# Stepwise replacements in a nanobody against ribonuclease P protein component 2

The target is ribonuclease P protein component 2 from Candidatus Micrarchaeota.

Target sequence: MIPTMREKRRYIHFKLECNRRLSETEAKDELYNAILSFLGELGFSKANPRLVEFNDNSGILMCCNPEVQRVKAALALVDKIKGENGCIRVLKVSGMIGKLQ

Starting nanobody, numbered sequentially along the chain: QVQLVESGGSLVQPGGSLRLSCAASGRTSSIKIMGWFRQAPGKEREFVAAIKLSGGKTNYADSAKGRFTLSRDNTKNTVYLQMNSLKPDDTAVYYCAAIVPYYYGGRTSAKNYWGQGTQVTVSS

Folding the sequences together gives this model.
């Protein structure tokens, strides 16, 4: 099988629920650190997460399909954002970015 | 540094229940997350459930939601997976995992520790 079958993507629509409105850079740091802390370096590389949209504490995170449940778990286990109580709510998961509207 | 011992795997009928346990020993104070993964023959290891030890927050894979419950006993460094309404598709070796995050070179990483696994078979 060729590598393109392993590149199937999933798009996770999420919302940061916290007292602060984060910049895209701050959100990326929080998301990536959460994923690294759960999956580790090898798991992070396998999941290849990318923040593809972010506005007003809501966004879309892309990752490789086989790892989507681990990525969702990493996000769901977050209980602090920027050091303050908060969470990351996963709203839906789709195979195409247009379906997360 | 961390050792994990699973128990409770068995043969059960569809619709039945099992309780798996995982006892951690060694340098357990460094563990931040414990959880369960499973691997059916011919498939890759897949996530089932995890619990963050500080605060007790849990998450379940879609296949486990509503049927499986993860809990812990803080005094024993032990987590439990209660599995109800078992289906043949739940047949797998179940592995306990302990996740130890650490920082190196200014960035986050994690080391995963695995148990040897316990066999769950759901068959009529």
């Amino acid at each position: 099988m060729i590598p393109t079958m392993r590149e199937k993507r999933r798009y996770i629509h999420f919302k940061l629920e916290c007292n602060r409105r984060l910049s895209e850079t701050e959100a990326k740091d929080e998301l990536y650190n959460a994923i690294l802390s759960f999956l580790g370096e090898l798991g992070f590389s396998k999941a290849n997460p990318r923040l593809v949209e972010f506005n007003d504490n809501s966004g879309i995170l892309m990752c490789c399909n086989p790892e989507v449940q681990r990525v969702k778990a990493a996000l769901a286990l977050v209980d602090k954002i920027k050091g303050e109580n908060g969470c990351i709510r996963v709203l839906k998961v789709s195979g195409m970015i247009g379906k997360l509207q | 540094q961390v050792q994990l011992v699973e128990s409770g795997g068995s043969l059960v009928q569809p619709g039945g229940s099992l309780r798996l346990s995982c006892a951690a020993s060694g340098r357990t104070s460094s563990i931040k997350i414990m959880g369960w993964f499973r691997q059916a023959p011919g498939k890759e290891r897949e996530f089932v459930a995890a619990i963050k030890l500080s605060g007790g927050k849990t998450n379940y894979a879609d296949s486990a939601k509503g049927r499986f419950t993860l809990s812990r006993d803080n005094t024993k460094n032990t987590v439990y997976l209660q599995m109800n309404s078992l289906k043949p598709d739940d047949t797998a070796v179940y592995y306990c995992a302990a996740i130890v995050p650490y920082y190196y070179g200014g960035r986050t990483s994690a080391k995963n520790y695995w148990g040897q696994g316990t066999q769950v078979t759901v068959s009529s």

All structures and binding changes here are computed predictions, not measurements.

## Step 1: A50->S + T108->S

With A50->S + T108->S in place, the target is predicted to be engaged far worse than by the parent, here the starting design. The parent's A50 in CDR2 packs against target F38, and its T108 in CDR3 against target S37. The variant has no reliable pose. A hydroxyl may be unwelcome beside the phenyl ring, but either serine could be responsible.

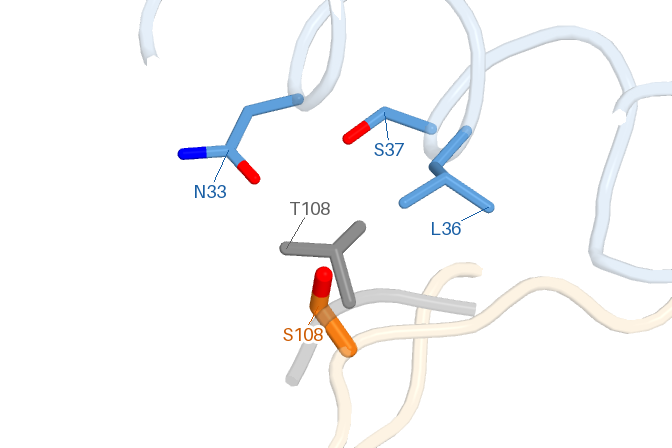
T108->S laid onto the parent's pose near target N33, L36 and S37, with the old side chain gray, the new one orange and target residues blue. Dashes in these pictures mark polar contacts in a single prediction; the description keeps to bonds found in a majority of the models.

## Step 2: I31->T + T108->Y

In a word, the prediction for I31->T + T108->Y is better. Position 31 in CDR1 makes no consistent contact before or after. At 108, tyrosine trades threonine's contact with target S37 for packing on target N33, while binder K57 stops packing on target A76. The longer reach along the target helix may help, though neither replacement is tried alone. Both are carried forward in the new parent.

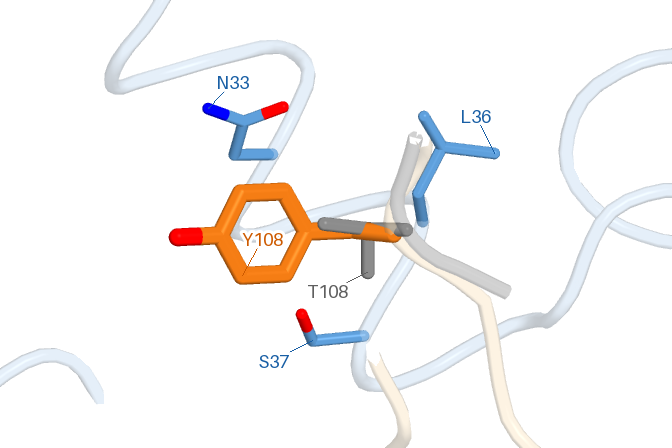
T108->Y with target N33, L36 and S37.

## Step 3: A50->D + A110->L

The complex with the A50->D + A110->L variant is predicted to be far weaker than the parent's. Binder A50 rests on target F38 and CDR3's A110 on target S37, and no dependable pose survives their replacement. Burying a carboxylate is costly, and leucine may crowd a space suited to a methyl group; either could explain the loss. The parent stays.

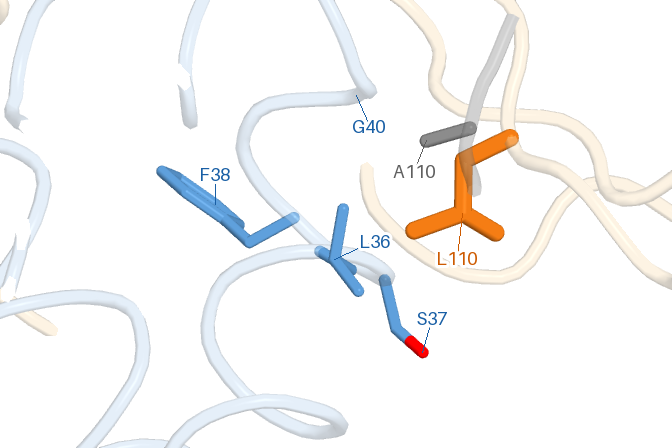
A110->L laid onto the parent's pose near target L36, S37, F38 and G40.

## Step 4: S109->L

With S109->L, modelled engagement is worse than the parent's. This CDR3 serine packs on target E41 and hydrogen-bonds to its backbone. Leucine keeps the packing but loses the bond, which probably accounts for the decline. Serine is retained.

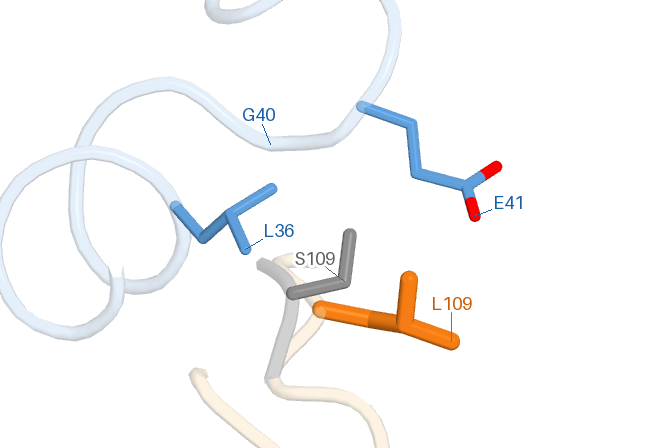
S109->L with target L36, G40 and E41.

## Step 5: P101->K

The computed verdict on P101->K is far worse. Proline in CDR3 packs on target S37, whereas lysine only grazes it. Binder Y108 also leaves target N33, although binder A110 gains contact with target F38. The shifts suggest that the loop settles unfavorably in this parent, and the replacement is dropped.

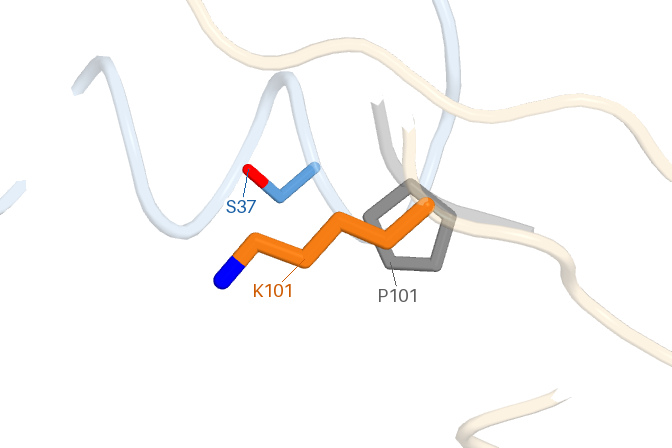
P101->K with target S37.

## Step 6: A50->G + S109->G

The A50->G + S109->G variant is expected to bind far less tightly than the parent, and its placement is uncertain. Glycines remove the methyl group facing target F38 and the hydroxyl beside target E41. They also loosen the backbone, so lost contacts and added flexibility are both plausible causes. Neither is kept.

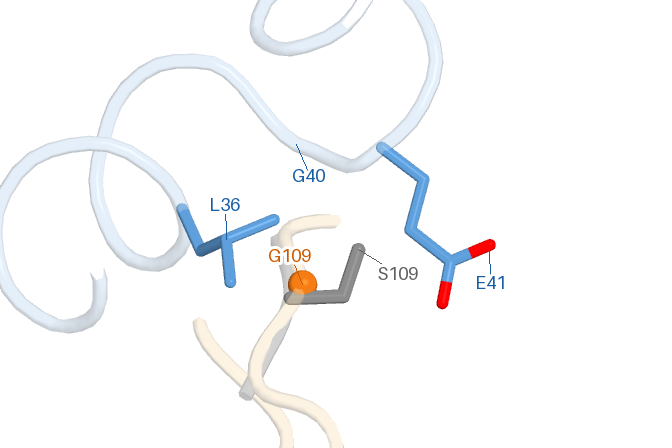
S109->G laid onto the parent's pose near target L36, G40 and E41.

## Step 7: I33->V + K57->M

With I33->V + K57->M, predicted engagement falls far below the parent's, and no convincing pose emerges. Binder I33 in CDR1 packs on target F38 and L77. Binder K57 in CDR2 packs on L77 too, and hydrogen-bonds to the backbone of target A76 and V78. Valine shortens a hydrophobic contact, and methionine lacks the amine that suits backbone carbonyls. Their effects cannot be separated, and the parent stands.

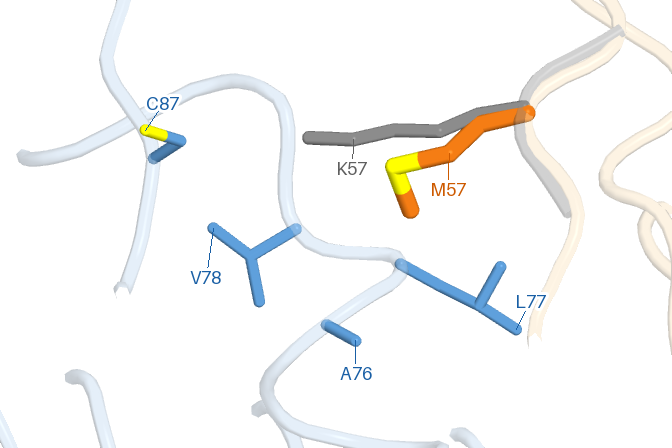
K57->M laid onto the parent's pose near target A76, L77, V78 and C87.

## Step 8: A50->L

For A50->L, the prediction comes down to far worse. Leucine might seem a natural partner for target F38, yet this replacement alone leaves the binder without a credible pose. The space probably fits little more than alanine. The earlier pairs with serine, aspartate or glycine here are consistent with a need for a small nonpolar side chain, and A50 stays.

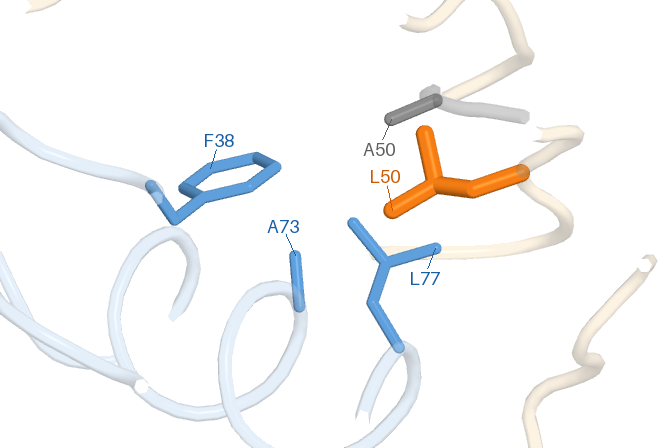
A50->L with target F38, A73 and L77.

## Step 9: I33->Y

The I33->Y variant is predicted to bind more tightly than the parent. Tyrosine packs on the same target residues as isoleucine, F38 and L77. Nearby, binder N59 gains packing on L77, while binder K52 loses a hydrogen bond to that residue's backbone. A broad aromatic ring plausibly covers this hydrophobic patch more fully. This variant becomes the parent.

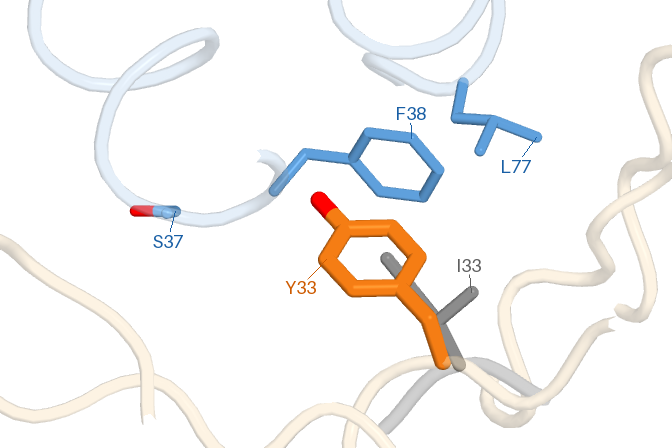
I33->Y with target S37, F38 and L77.

## Step 10: N59->K + I99->Q

With N59->K + I99->Q, the target is engaged far worse in the model, which finds no trustworthy pose. In the parent, CDR2's N59 lies against target A73, A76 and L77, and CDR3's I99 against target F38. The pair brings a charge and a polar amide to largely nonpolar surfaces, and either might be costly. It is discarded.

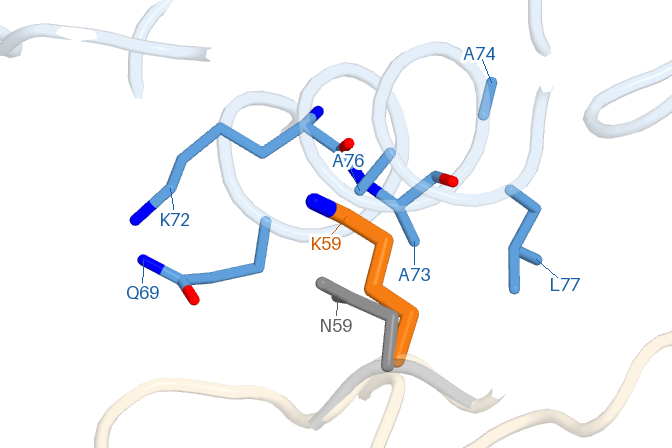
N59->K laid onto the parent's pose near target K72, A73, A76 and L77.

## Step 11: N59->K

On its own, N59->K is predicted to be worse. Lysine preserves the packing on target A73, A76 and L77, but puts a positive charge near target K72. Repulsion is a likely cost, even though binder K65 is no longer close to K72. The milder decline suggests that I99->Q added to the damage in step 10. N59 remains.

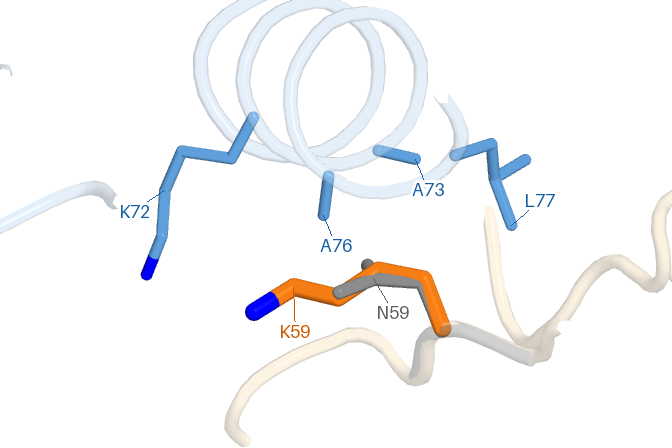
N59->K with target K72, A73, A76 and L77.

## Step 12: Y108->N

The Y108->N complex is computed to be about as tight as the parent's. Asparagine gives up the packing on target N33 and only brushes target L36 and S37. Binder P101 leaves S37, while binder R107 and S109 pick up L36, perhaps compensating. The ring therefore looks dispensable here, but with no gain the parent keeps Y108.

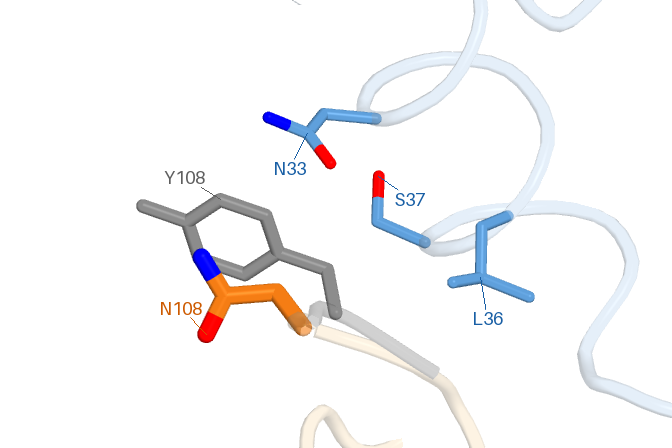
Y108->N with target N33, L36 and S37.

## Step 13: I99->Y + S109->D

With I99->Y + S109->D, predicted engagement is far poorer than the parent's. Y99 still packs on target F38. D109 keeps the bond to target E41's backbone, but packs on target G40 instead. Binder Y108 gains target S37 as P101 loses it, and framework residues A61 and D62 stop packing on target Q69. Extra bulk at 99 could tilt the binder, or an acid near E41 could be repelled. Neither is carried forward.

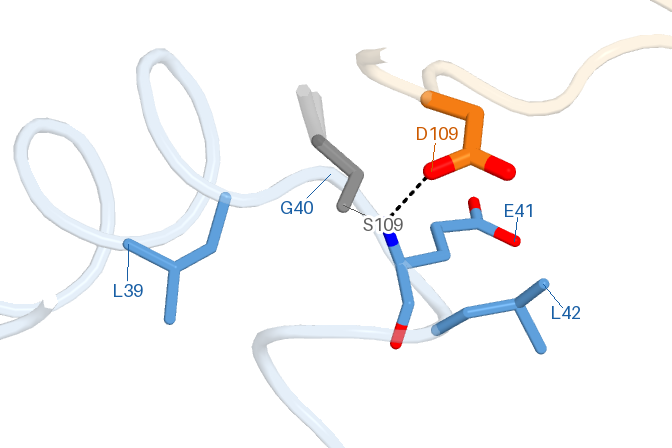
S109->D near target L39, G40, E41 and L42, with the parent laid onto the new pose.

## Step 14: P101->K

In a word, P101->K is neutral in this prediction. Lysine gives up proline's packing on target S37, and binder Y108 again leaves target N33. Binder S109 gains target L36, and binder K65 is no longer near target K72. The same replacement cost heavily in step 5, and the parents differ only by I33->Y. Tyrosine may make the interface more forgiving, though the contacts do not settle this. Proline stays.

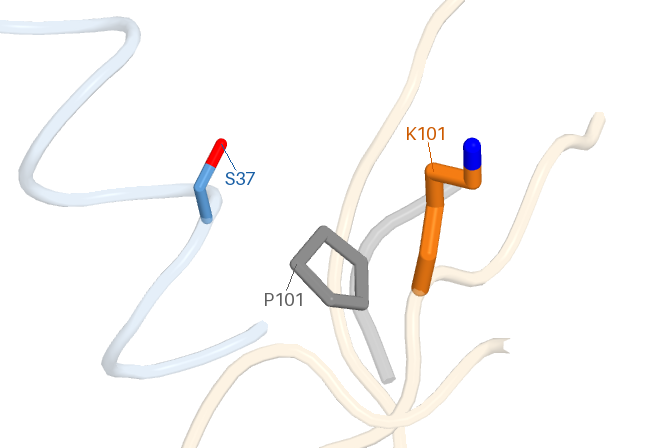
P101->K with target S37.

## Step 15: Y33->L + N59->D

The Y33->L + N59->D variant is expected to bind far more weakly than the parent, with no well-defined pose. Leucine removes the ring lying on target F38 and L77, while aspartate brings a charge against target A73, A76 and L77. Any attraction to target K72 appears insufficient to rescue the pair, and the blame cannot be divided. The parent is unchanged.

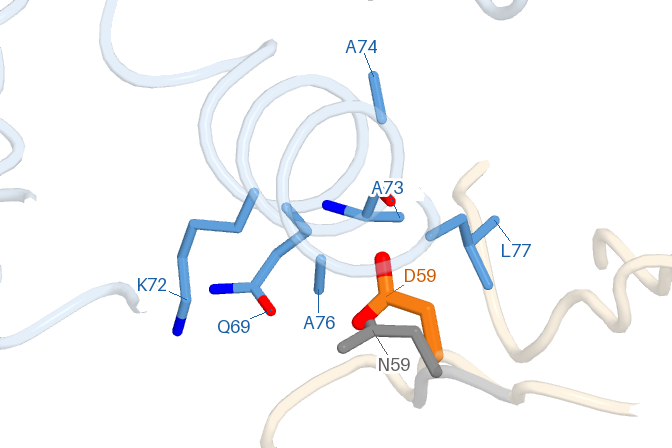
N59->D laid onto the parent's pose near target K72, A73, A76 and L77.

## Step 16: S54->P + T58->V

With S54->P + T58->V, the target is predicted to be engaged about as well as by the parent. Both CDR2 positions are peripheral: before and after, 54 only skims target D79, and 58 target L77. Binder E44 comes near the like-charged target E67, with no evident net cost. The pair is not adopted.

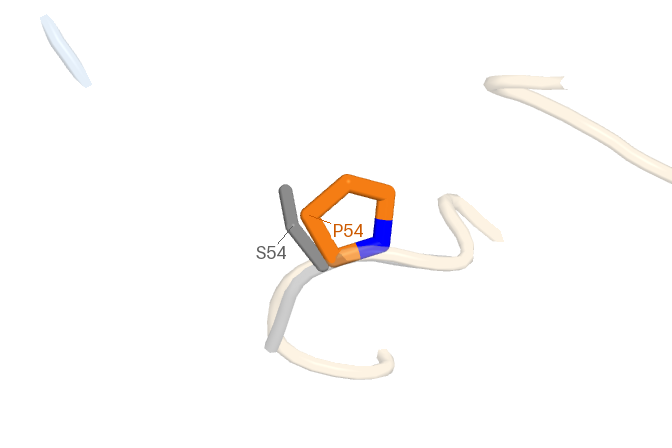
S54->P, with no target residue close enough to be drawn.

## The resulting design

The best design comes from step 9 and carries I31->T + I33->Y + T108->Y. It is predicted to bind far better than the start, with a confidently modelled interface.

Final sequence: QVQLVESGGSLVQPGGSLRLSCAASGRTSSTKYMGWFRQAPGKEREFVAAIKLSGGKTNYADSAKGRFTLSRDNTKNTVYLQMNSLKPDDTAVYYCAAIVPYYYGGRYSAKNYWGQGTQVTVSS

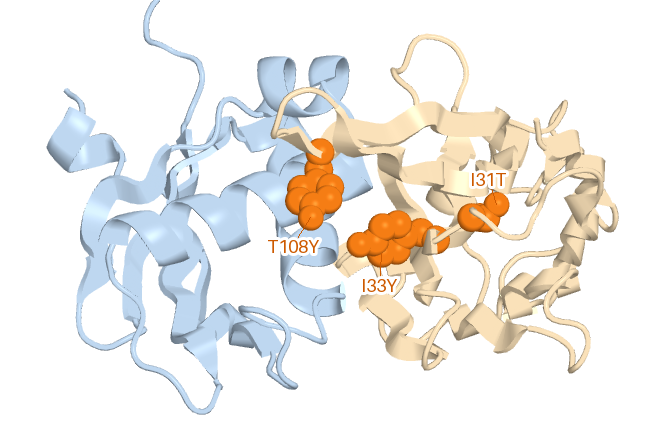
The whole final complex, with the target pale blue, the binder pale orange and side chains that differ from the start as orange spheres.

## What this target wants from a binder

The predictions favor close nonpolar packing around target F38 and L77: an aromatic ring at binder 33, small alanine at 50 and, less certainly, isoleucine at 99. Beside them, a neutral residue such as N59 suits target A73, A76 and L77.

Polar contacts surround this patch. Binder S109 and K57 hydrogen-bond to the target backbone, and binder K52, D62 and R107 form salt bridges with target D79, K72 and E41, respectively. Framework F37 packs on target R70, and framework F47 on target F38, Q69, R70 and A73. Of these, only S109 is tested alone. Binder positions 54, 58 and 108 appear more tolerant, while the tolerance of 101 depends on the parent.

The predictions argue against bulk at binder 50, positive charge at 59, and trading the hydrogen bond at 109 for hydrophobic packing.